# Antibody Fv mutations at a loop-rich site on Rhizobiaceae Protein L

Target, Protein L from Rhizobiaceae: MAQFKNLEHLVQAGAPAFDKDWMPGQKVPNAGIYRCRTCGDEIVVHKAAAIPQIHHEHTVLGPVVWKLLVFAQKHPSRP

Starting Fv: VH: EVQLVESGGGLVQPGGSLRLSCAASGFTTSNGYFHWVRKAPGKGLEWVARIDLSTGRTRYADSVKGRFTISADTSKNTAYLQMNSLRAEDTAVYYCSRNFLESRKLKNYWGQGTLVTVSS VL: DIQMTQSPSSLSASVGDRVTITCRASQDIYYMLAWYQEKPGKAPKLLIYSADLLQSGVPSRFSGSRSGTDFTLTISSLQPEDFATYYCQQDNSKGSTFGQGTKVEIK

Predicted starting complex, target first:
Amino acid sequence: MAQFKNLEHLVQAGAPAFDKDWMPGQKVPNAGIYRCRTCGDEIVVHKAAAIPQIHHEHTVLGPVVWKLLVFAQKHPSRP
Amino acid sequence: EVQLVESGGGLVQPGGSLRLSCAASGFTTSNGYFHWVRKAPGKGLEWVARIDLSTGRTRYADSVKGRFTISADTSKNTAYLQMNSLRAEDTAVYYCSRNFLESRKLKNYWGQGTLVTVSS
Amino acid sequence: DIQMTQSPSSLSASVGDRVTITCRASQDIYYMLAWYQEKPGKAPKLLIYSADLLQSGVPSRFSGSRSGTDFTLTISSLQPEDFATYYCQQDNSKGSTFGQGTKVEIK
Repeated sequence: MAQFKNLEHLVQAGAPAFDKDWMPGQKVPNAGIYRCRTCGDEIVVHKAAAIPQIHHEHTVLGPVVWKLLVFAQKHPSRP
Repeated sequence: EVQLVESGGGLVQPGGSLRLSCAASGFTTSNGYFHWVRKAPGKGLEWVARIDLSTGRTRYADSVKGRFTISADTSKNTAYLQMNSLRAEDTAVYYCSRNFLESRKLKNYWGQGTLVTVSS
Repeated sequence: DIQMTQSPSSLSASVGDRVTITCRASQDIYYMLAWYQEKPGKAPKLLIYSADLLQSGVPSRFSGSRSGTDFTLTISSLQPEDFATYYCQQDNSKGSTFGQGTKVEIK
């Protein structure tokens, strides 16, 4: 599970973006930390980058499917 | 029709060796895993070993580590279990199992099992 | 090794009963768990994979769920063909472990 120190730097959100499933090779609209549904591994994916095809050793008991865990926010005054 | 056929079981003395084979047919996928699973008399299922066909990586139960070796020949769609330094507690029916993903769904196939008896 | 503690070891039930079988993992395995049915003289049959996904060809009366390290197989209305032994299996990057099994018998 992703760790943090200072809770005041995080905000809980209910956006539908957290509920979508992402497959290897799909490009994501939201930069952040993604978690694999089956094994619980976490990866960092940049905005418009594809979910990696390569994953560490993963059993075949379930699919490789990723969900947004932490949505990285860009400061609105910067390009 | 998908079939997995185990062979090579039999009676062997303690300290002996046996080689099991699992011949698979009826599918063309070369990725995923072979597993060996055993069922001793009066006991439940026990996982023994697996091989990842994409990487060749193997894993073993602690009870067999150092004594058993899993391997595969993907050109023959066949897995093997080399069993050395056999003990009485290795007496079981040995199943092979084949797992792979197809269109995000798990395919899981089992053989009929082959009996290994380790007895003086 | 990850230990899978399965309970109960056996149960008696009647046709039509709701049956619940539990496995507890000794550490977090997330969703890397499967449920199998075993009948005498036959190889195991996969029922549920990824903790809660129903295998093709398995009746919808079977379902799986996860709460932390606790996993449940539910048979909503037991049928005559469901009298069997059931096993959970975890399978992760380091290896695999089965639970001890639960025998479901006719009452």

The site consists mainly of two target segments, Arg35 to Gly40 and the loop from Glu57 to Pro63. In the starting design, VL covers the first segment and Leu61, while VH surrounds Val60 and pairs arginines with Glu57. Binder residues are marked VH or VL, and unmarked residues belong to the target. Numbering is sequential along each chain, not by an antibody scheme.

None of these antibodies has been made or assayed; all structures and binding effects are predictions. Each mutant is built on, and compared with, the best design so far, called the reference.

## 1. VH Asn99Tyr/VL Tyr30Phe

VH Asn99Tyr/VL Tyr30Phe strengthens predicted binding and becomes the reference. In CDR-H3, VH Tyr99 meets Val60 as the asparagine does, but offers this nonpolar side chain an aromatic ring. In CDR-L1, VL Phe30 stays against Arg35, Cys39 and Gly40 while releasing Arg37 and Thr38. VL Asp91 also gains a hydrogen bond to the Val60 backbone. Either mutation could account for the improvement.

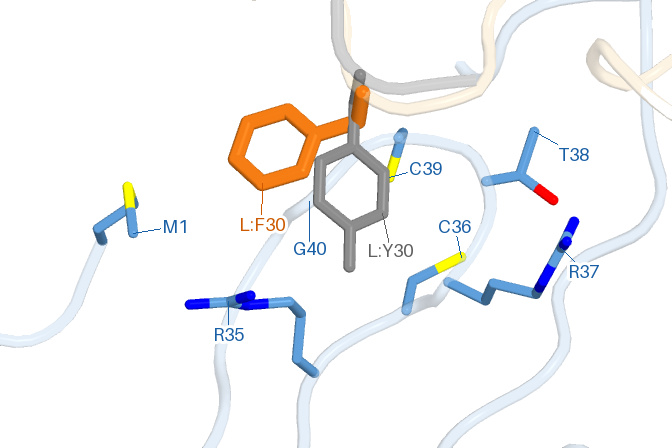
VL Tyr30Phe beside Arg35 to Gly40, with the old side chain gray, the new one orange and target residues blue. Only one of the repeated predictions is pictured each time, with dashes for its possible hydrogen bonds; the text follows the consensus of the predictions, so the two can differ.

## 2. VL Asn92Arg/VL Ser93His

With VL Asn92Arg/VL Ser93His in CDR-L3, predicted binding is weaker. VL Arg92 only grazes Thr59, like the asparagine, and VL His93 gives up the serine's contact with Glu57. The salt bridge from VH Arg50 to Glu57 also disappears, suggesting that the bulkier pair disturbs the arrangement around this glutamate.

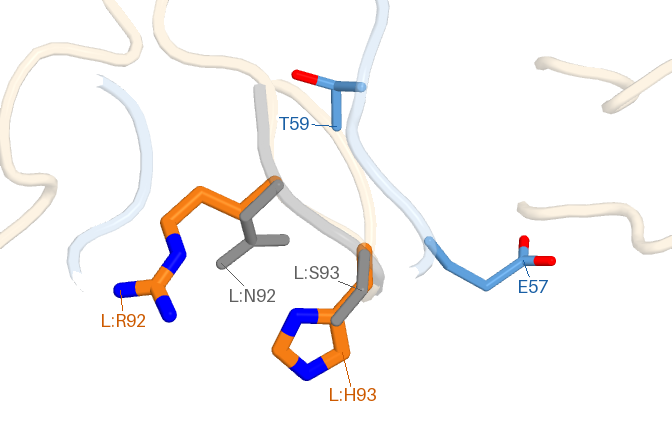
VL Asn92Arg/VL Ser93His with target Glu57 and Thr59.

## 3. VL Tyr49Asp/VL Ser50Asp

VL Tyr49Asp/VL Ser50Asp makes predicted binding much weaker. In the reference, framework residue VL Tyr49 lies against Leu61, and VL Ser50 of CDR-L2 shares a backbone hydrogen bond with it. The mutant cannot be placed reliably, so its contacts are unknown. Burying adjacent carboxylates beside a leucine is plausibly costly.

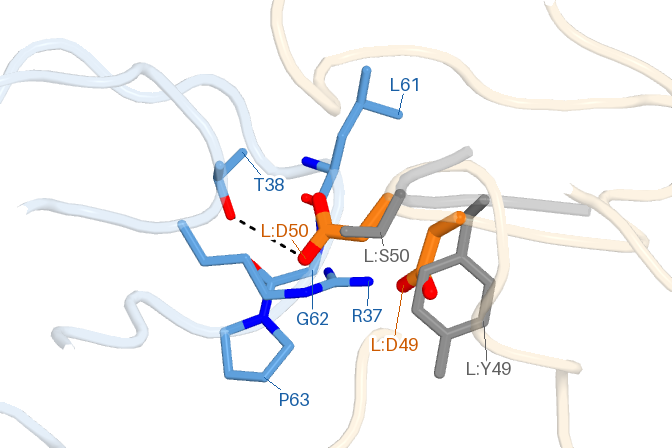
VL Tyr49Asp/VL Ser50Asp with target Arg37, Thr38 and Leu61 to Pro63.

## 4. VH Tyr33Asp/VH Arg59Ser

The VH Tyr33Asp/VH Arg59Ser mutant has weaker predicted binding. VH Tyr33 in CDR-H1 covers Val60 and hydrogen-bonds to the His58 backbone, whereas aspartate scarcely reaches the loop. In CDR-H2, VH Ser59 cannot replace the arginine's salt bridge to Glu57, and VH Arg50 loses its bridge too. Reduced packing and lost charge pairing may both contribute.

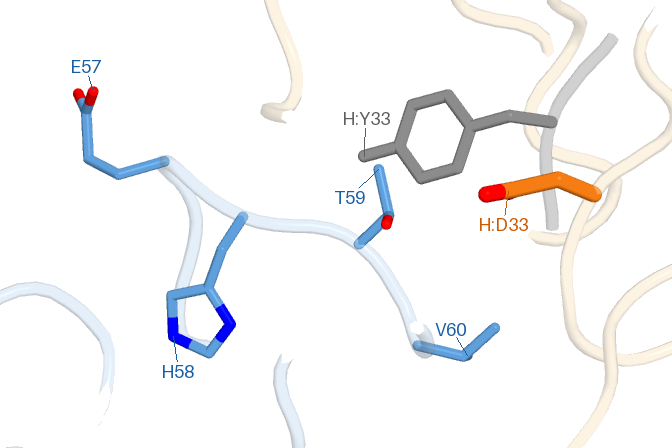
VH Tyr33Asp beside target Glu57 to Val60.

## 5. VL Met32Lys

VL Met32Lys, a single CDR-L1 mutation, weakens predicted binding. Lysine touches Thr38, Cys39 and Thr59 just as methionine does. It adds a charge to a similarly long, flexible side chain, but the contacts do not explain the loss.

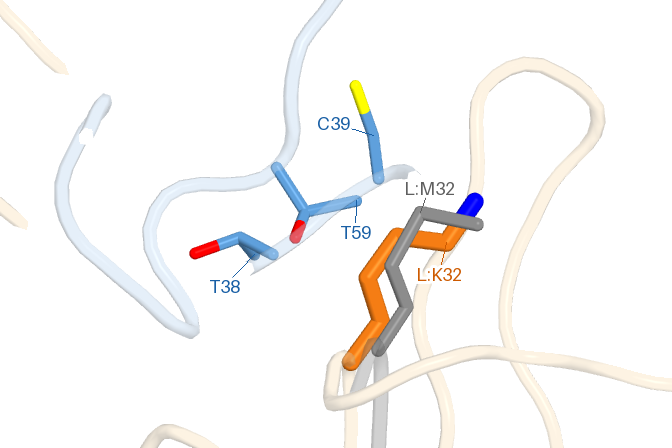
VL Met32Lys with target Thr38, Cys39 and Thr59.

## 6. VH Tyr33Trp/VL Asp91Ala

For VH Tyr33Trp/VL Asp91Ala, predicted binding is weaker. Tryptophan rests on Thr59 and Val60 but lacks the tyrosine's bond to the His58 backbone. In CDR-L3, VL Ala91 still meets Leu61, while the aspartate's hydrogen bonds to Thr59 and the Val60 backbone vanish. Nonpolar contact apparently fails to replace these bonds, though the two mutations' effects cannot be separated.

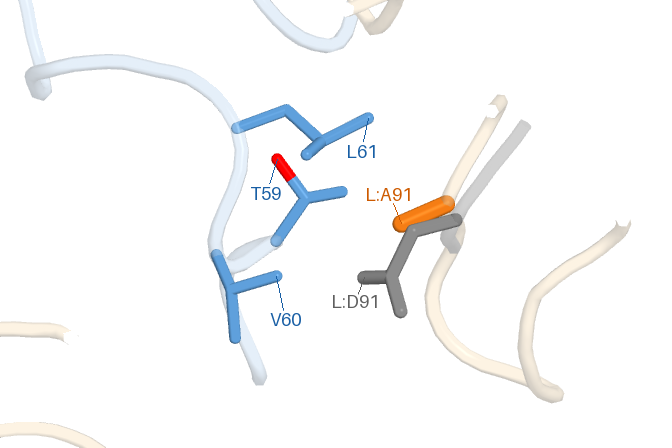
VL Asp91Ala with target Thr59, Val60 and Leu61.

## 7. VL Phe30Ser/VL Gln89Arg

VL Phe30Ser/VL Gln89Arg gives weaker predicted binding. Serine trades the ring's packing against Arg35 and Gly40 for hydrogen bonds to Arg35 and the backbone of Arg37 and Thr38. VL Arg89 largely loses the glutamine's contact with Leu61, as does the unchanged VL Ala34, and VL Arg66 approaches the like-charged Arg35. The new bonds seem insufficient to offset these changes.

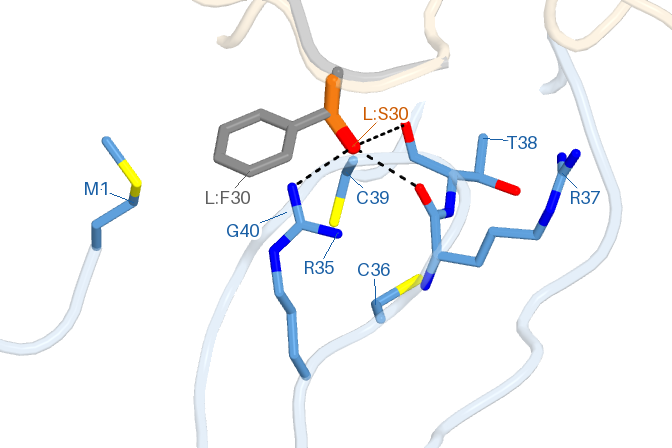
VL Phe30Ser beside target Arg35 to Gly40.

## 8. VH Leu101Tyr

With VH Leu101Tyr, predicted binding is stronger, and the mutation is carried forward. The CDR-H3 leucine contacts Gly62 and Pro63. Tyrosine keeps both, extends to Val60 and hydrogen-bonds to the backbone of Val60 and Gly62. A ring bearing a hydroxyl probably suits this loop because nonpolar side chains lie next to accessible peptide groups. The gain comes despite VH Arg104 leaving Met23 and VL Asp91 losing its bond to Val60.

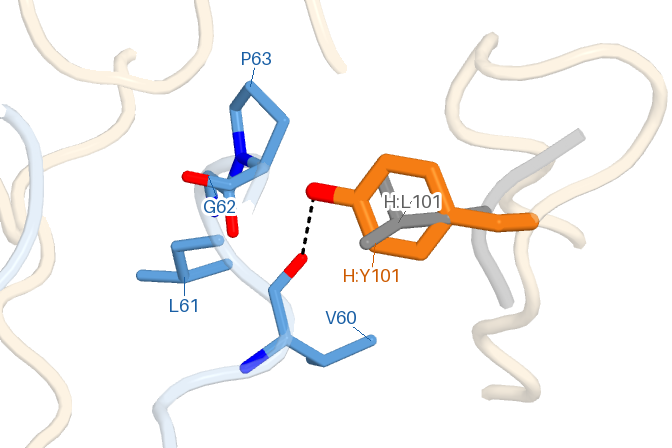
VH Leu101Tyr beside target Val60 to Pro63.

## 9. VL Met32His

VL Met32His leaves predicted binding much weaker. Methionine fits against Thr38, Cys39 and Thr59, spanning both target segments. The mutant yields no dependable bound structure, so it is only an inference that a rigid ring fits this junction worse than a flexible chain.

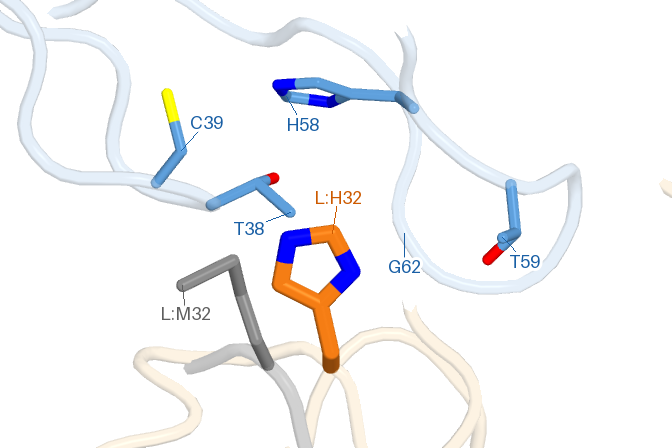
VL Met32His with target Thr38, Cys39, His58, Thr59 and Gly62.

## 10. VL Tyr31Asn/VL Tyr49Leu

VL Tyr31Asn/VL Tyr49Leu weakens predicted binding. In CDR-L1, VL Asn31 retains the Thr38 contacts but exchanges packing against Arg37 for a bond to its backbone. VL Leu49 keeps Leu61 and adds Gly62. However, VH Tyr101 loses its hold on Val60 and its packing against Gly62, so part of the cost may be indirect.

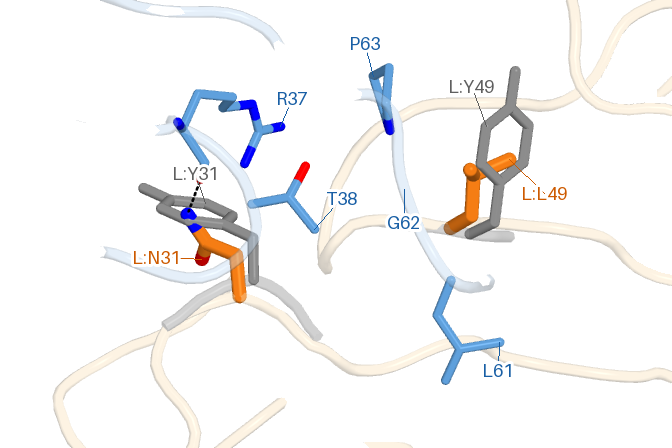
VL Tyr31Asn/VL Tyr49Leu with target Arg37, Thr38 and Leu61 to Pro63.

## 11. VH Tyr33Asn/VH Leu106Val

After VH Tyr33Asn/VH Leu106Val, predicted binding is much weaker. Asparagine loses the bond to the His58 backbone and only brushes Val60, while the shorter VH Val106 in CDR-H3 drops a marginal contact with Leu61. VH Asp52 also ends up near the like-charged Glu57. Shrinking both side chains probably leaves the loop poorly covered.

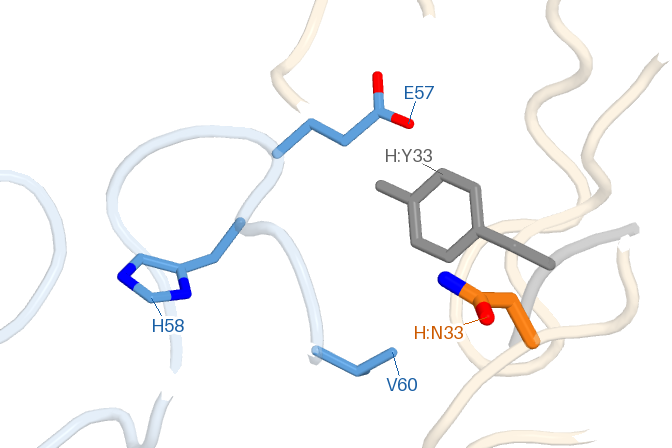
VH Tyr33Asn with target Glu57, His58 and Val60.

## 12. VH Arg50Ser/VL Ser50Ala

The combination VH Arg50Ser/VL Ser50Ala shows much weaker predicted binding. VL Ala50 preserves the backbone bond with Leu61. In CDR-H2, VH Ser50 makes no lasting target contact, and Glu57 loses its salt bridges to both the replaced arginine and VH Arg59. Lost charge pairing is the likelier cause, although neither mutation is examined alone.

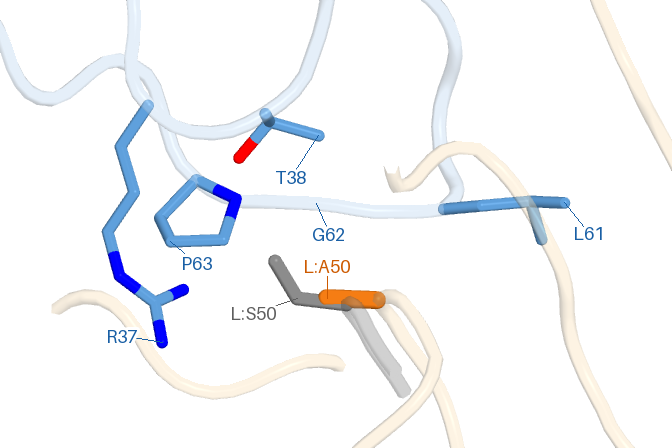
VL Ser50Ala with target Arg37, Thr38 and Leu61 to Pro63.

## 13. VH Tyr33His/VL Leu33Phe

VH Tyr33His/VL Leu33Phe produces stronger predicted binding, and both mutations enter the reference. Histidine keeps a ring against Val60 but forgoes the bond to His58, which therefore appears dispensable. VL Phe33 in CDR-L1, like the leucine, hardly reaches Leu61. No new contact explains the gain or assigns it to either mutation.

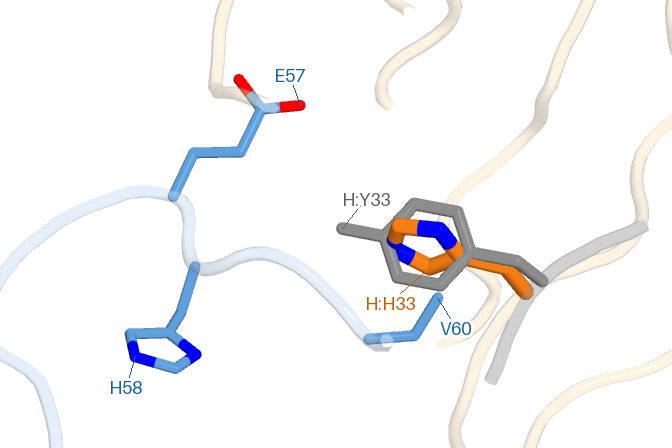
VH Tyr33His with target Glu57, His58 and Val60.

## 14. VL Tyr31Asp/VL Ala34Ile

With VL Tyr31Asp/VL Ala34Ile in CDR-L1, predicted binding is much weaker. In the reference, VL Tyr31 lies along Arg37 and Thr38, and VL Ala34 sits against Leu61. Aspartate removes an aromatic surface and isoleucine may crowd Leu61, but the modelled complex is too uncertain to confirm either explanation.

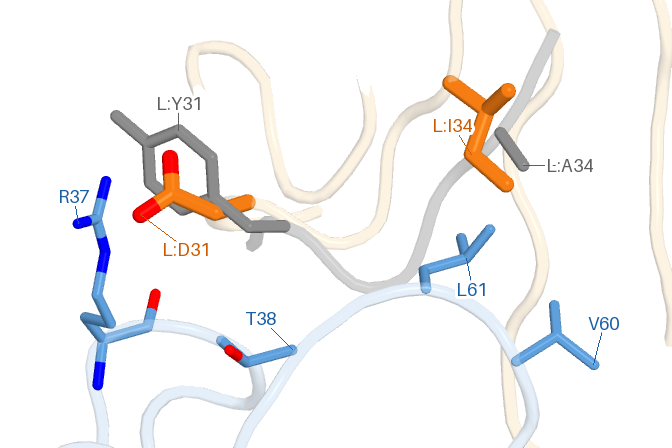
VL Tyr31Asp/VL Ala34Ile with target Arg37, Thr38, Val60 and Leu61.

## 15. VH Phe100Ser/VL Met32Lys

VH Phe100Ser/VL Met32Lys leaves predicted binding about the same, and the reference stands. Neither side chain at VH position 100 in CDR-H3 engages the target consistently, and VL Lys32 keeps the methionine's contacts with Thr38, Cys39 and Thr59. The mutations could each be neutral or could offset one another.

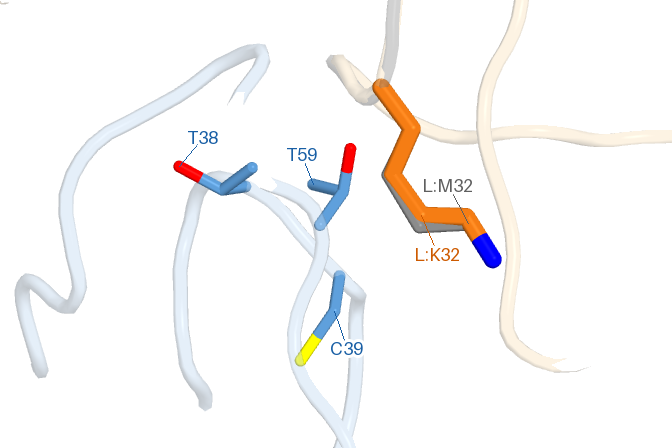
VL Met32Lys, from the double mutant, with target Thr38, Cys39 and Thr59.

## 16. VL Tyr31Phe

For VL Tyr31Phe, predicted binding is essentially unchanged, and the mutation is not retained. Phenylalanine reproduces the packing against Arg37 and Thr38 and the backbone bond with Thr38. The tyrosine hydroxyl thus seems to contribute little.

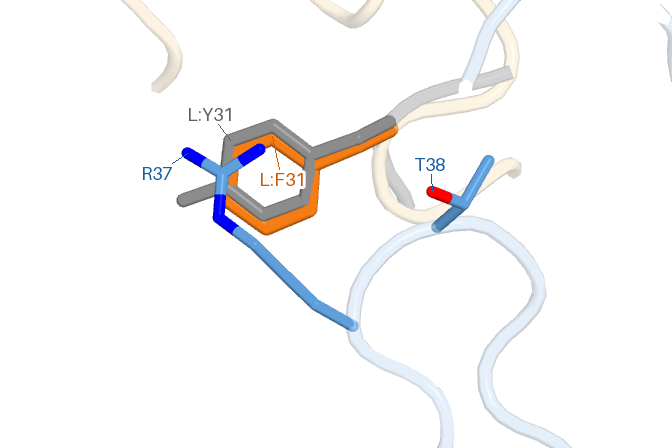
VL Tyr31Phe with target Arg37 and Thr38.

## 17. VL Met32Lys

VL Met32Lys, made alone on the current reference, has little effect on predicted binding and is not kept. Contacts with Thr38, Cys39 and Thr59 persist, although VL Ser93 leaves Glu57. Lysine therefore needs no compensation from VH Phe100Ser. Its cost in mutant 5 suggests a dependence on the surrounding sequence that the contacts do not explain.

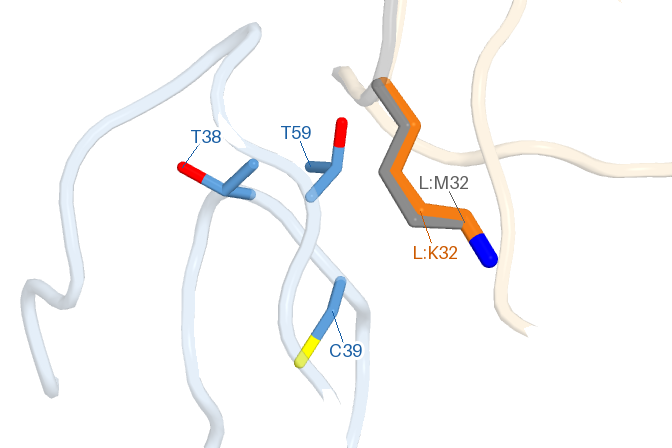
VL Met32Lys beside target Thr38, Cys39 and Thr59.

## 18. VL Tyr31Glu/VL Ser50Met

VL Tyr31Glu/VL Ser50Met results in much weaker predicted binding. Glutamate keeps the tyrosine's contacts with Arg37 and Thr38, though without a ring. VL Met50 retains the Leu61 backbone bond and touches Arg37, Thr38, Gly62 and Pro63, but loses the serine's hydrogen bonds to Arg37. VL Leu53 also leaves Pro63, and VL Arg66 nears Arg35. The added bulk may displace more useful interactions than it creates.

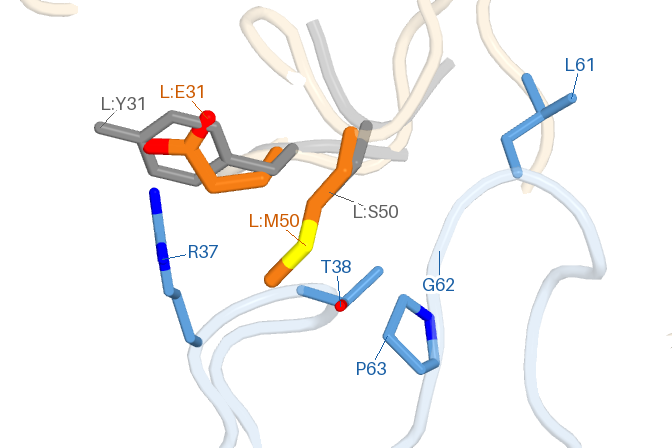
VL Tyr31Glu/VL Ser50Met with target Arg37, Thr38 and Leu61 to Pro63.

## The resulting design and what the target favors

Mutant 13 is the best overall, carrying VH Tyr33His/Asn99Tyr/Leu101Tyr and VL Tyr30Phe/Leu33Phe. Its predicted binding is much stronger than that of the starting Fv, and its interface is modelled with moderate confidence.

Final Fv: VH: EVQLVESGGGLVQPGGSLRLSCAASGFTTSNGHFHWVRKAPGKGLEWVARIDLSTGRTRYADSVKGRFTISADTSKNTAYLQMNSLRAEDTAVYYCSRYFYESRKLKNYWGQGTLVTVSS VL: DIQMTQSPSSLSASVGDRVTITCRASQDIFYMFAWYQEKPGKAPKLLIYSADLLQSGVPSRFSGSRSGTDFTLTISSLQPEDFATYYCQQDNSKGSTFGQGTKVEIK

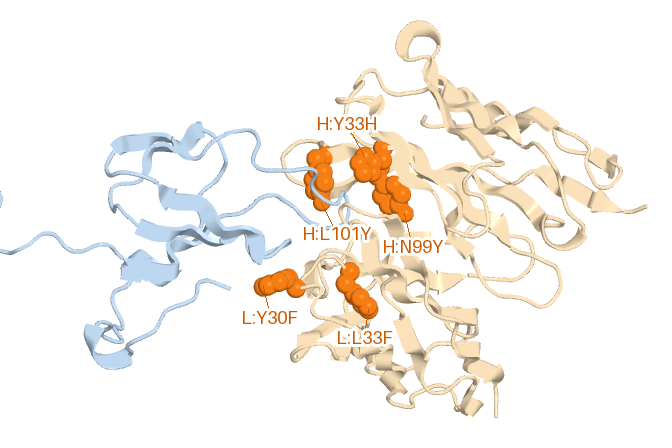
The final complex, with the target pale blue, the binder pale orange and side chains that differ from the start as orange spheres.

Along Val60 to Pro63, the predictions favor rings at VH positions 33, 99 and 101. The clearest case is VH Tyr101, the only isolated gain, which combines packing with hydrogen bonds to the target backbone. The favored design also pairs Glu57 with VH Arg50 and VH Arg59, bonds Thr59 through VL Asp91, and surrounds Leu61 with VL Tyr49, VL Gln89 and the small VL Ala34.

Along Arg35 to Gly40, the predictions favor phenylalanine at VL position 30, tyrosine or phenylalanine at VL 31, and a flexible chain at VL 32, where methionine is more dependable than lysine. Arg37 is met by the small, polar VL Ser50 and a salt bridge from VL Asp52.

The predictions disfavor histidine at VL 32. On the less direct evidence of paired mutations, they also argue against removing the arginines that pair with Glu57, placing short polar residues at VH 33, putting acids at VL 31, 49 or 50, and adding bulk at VL 34 or 50.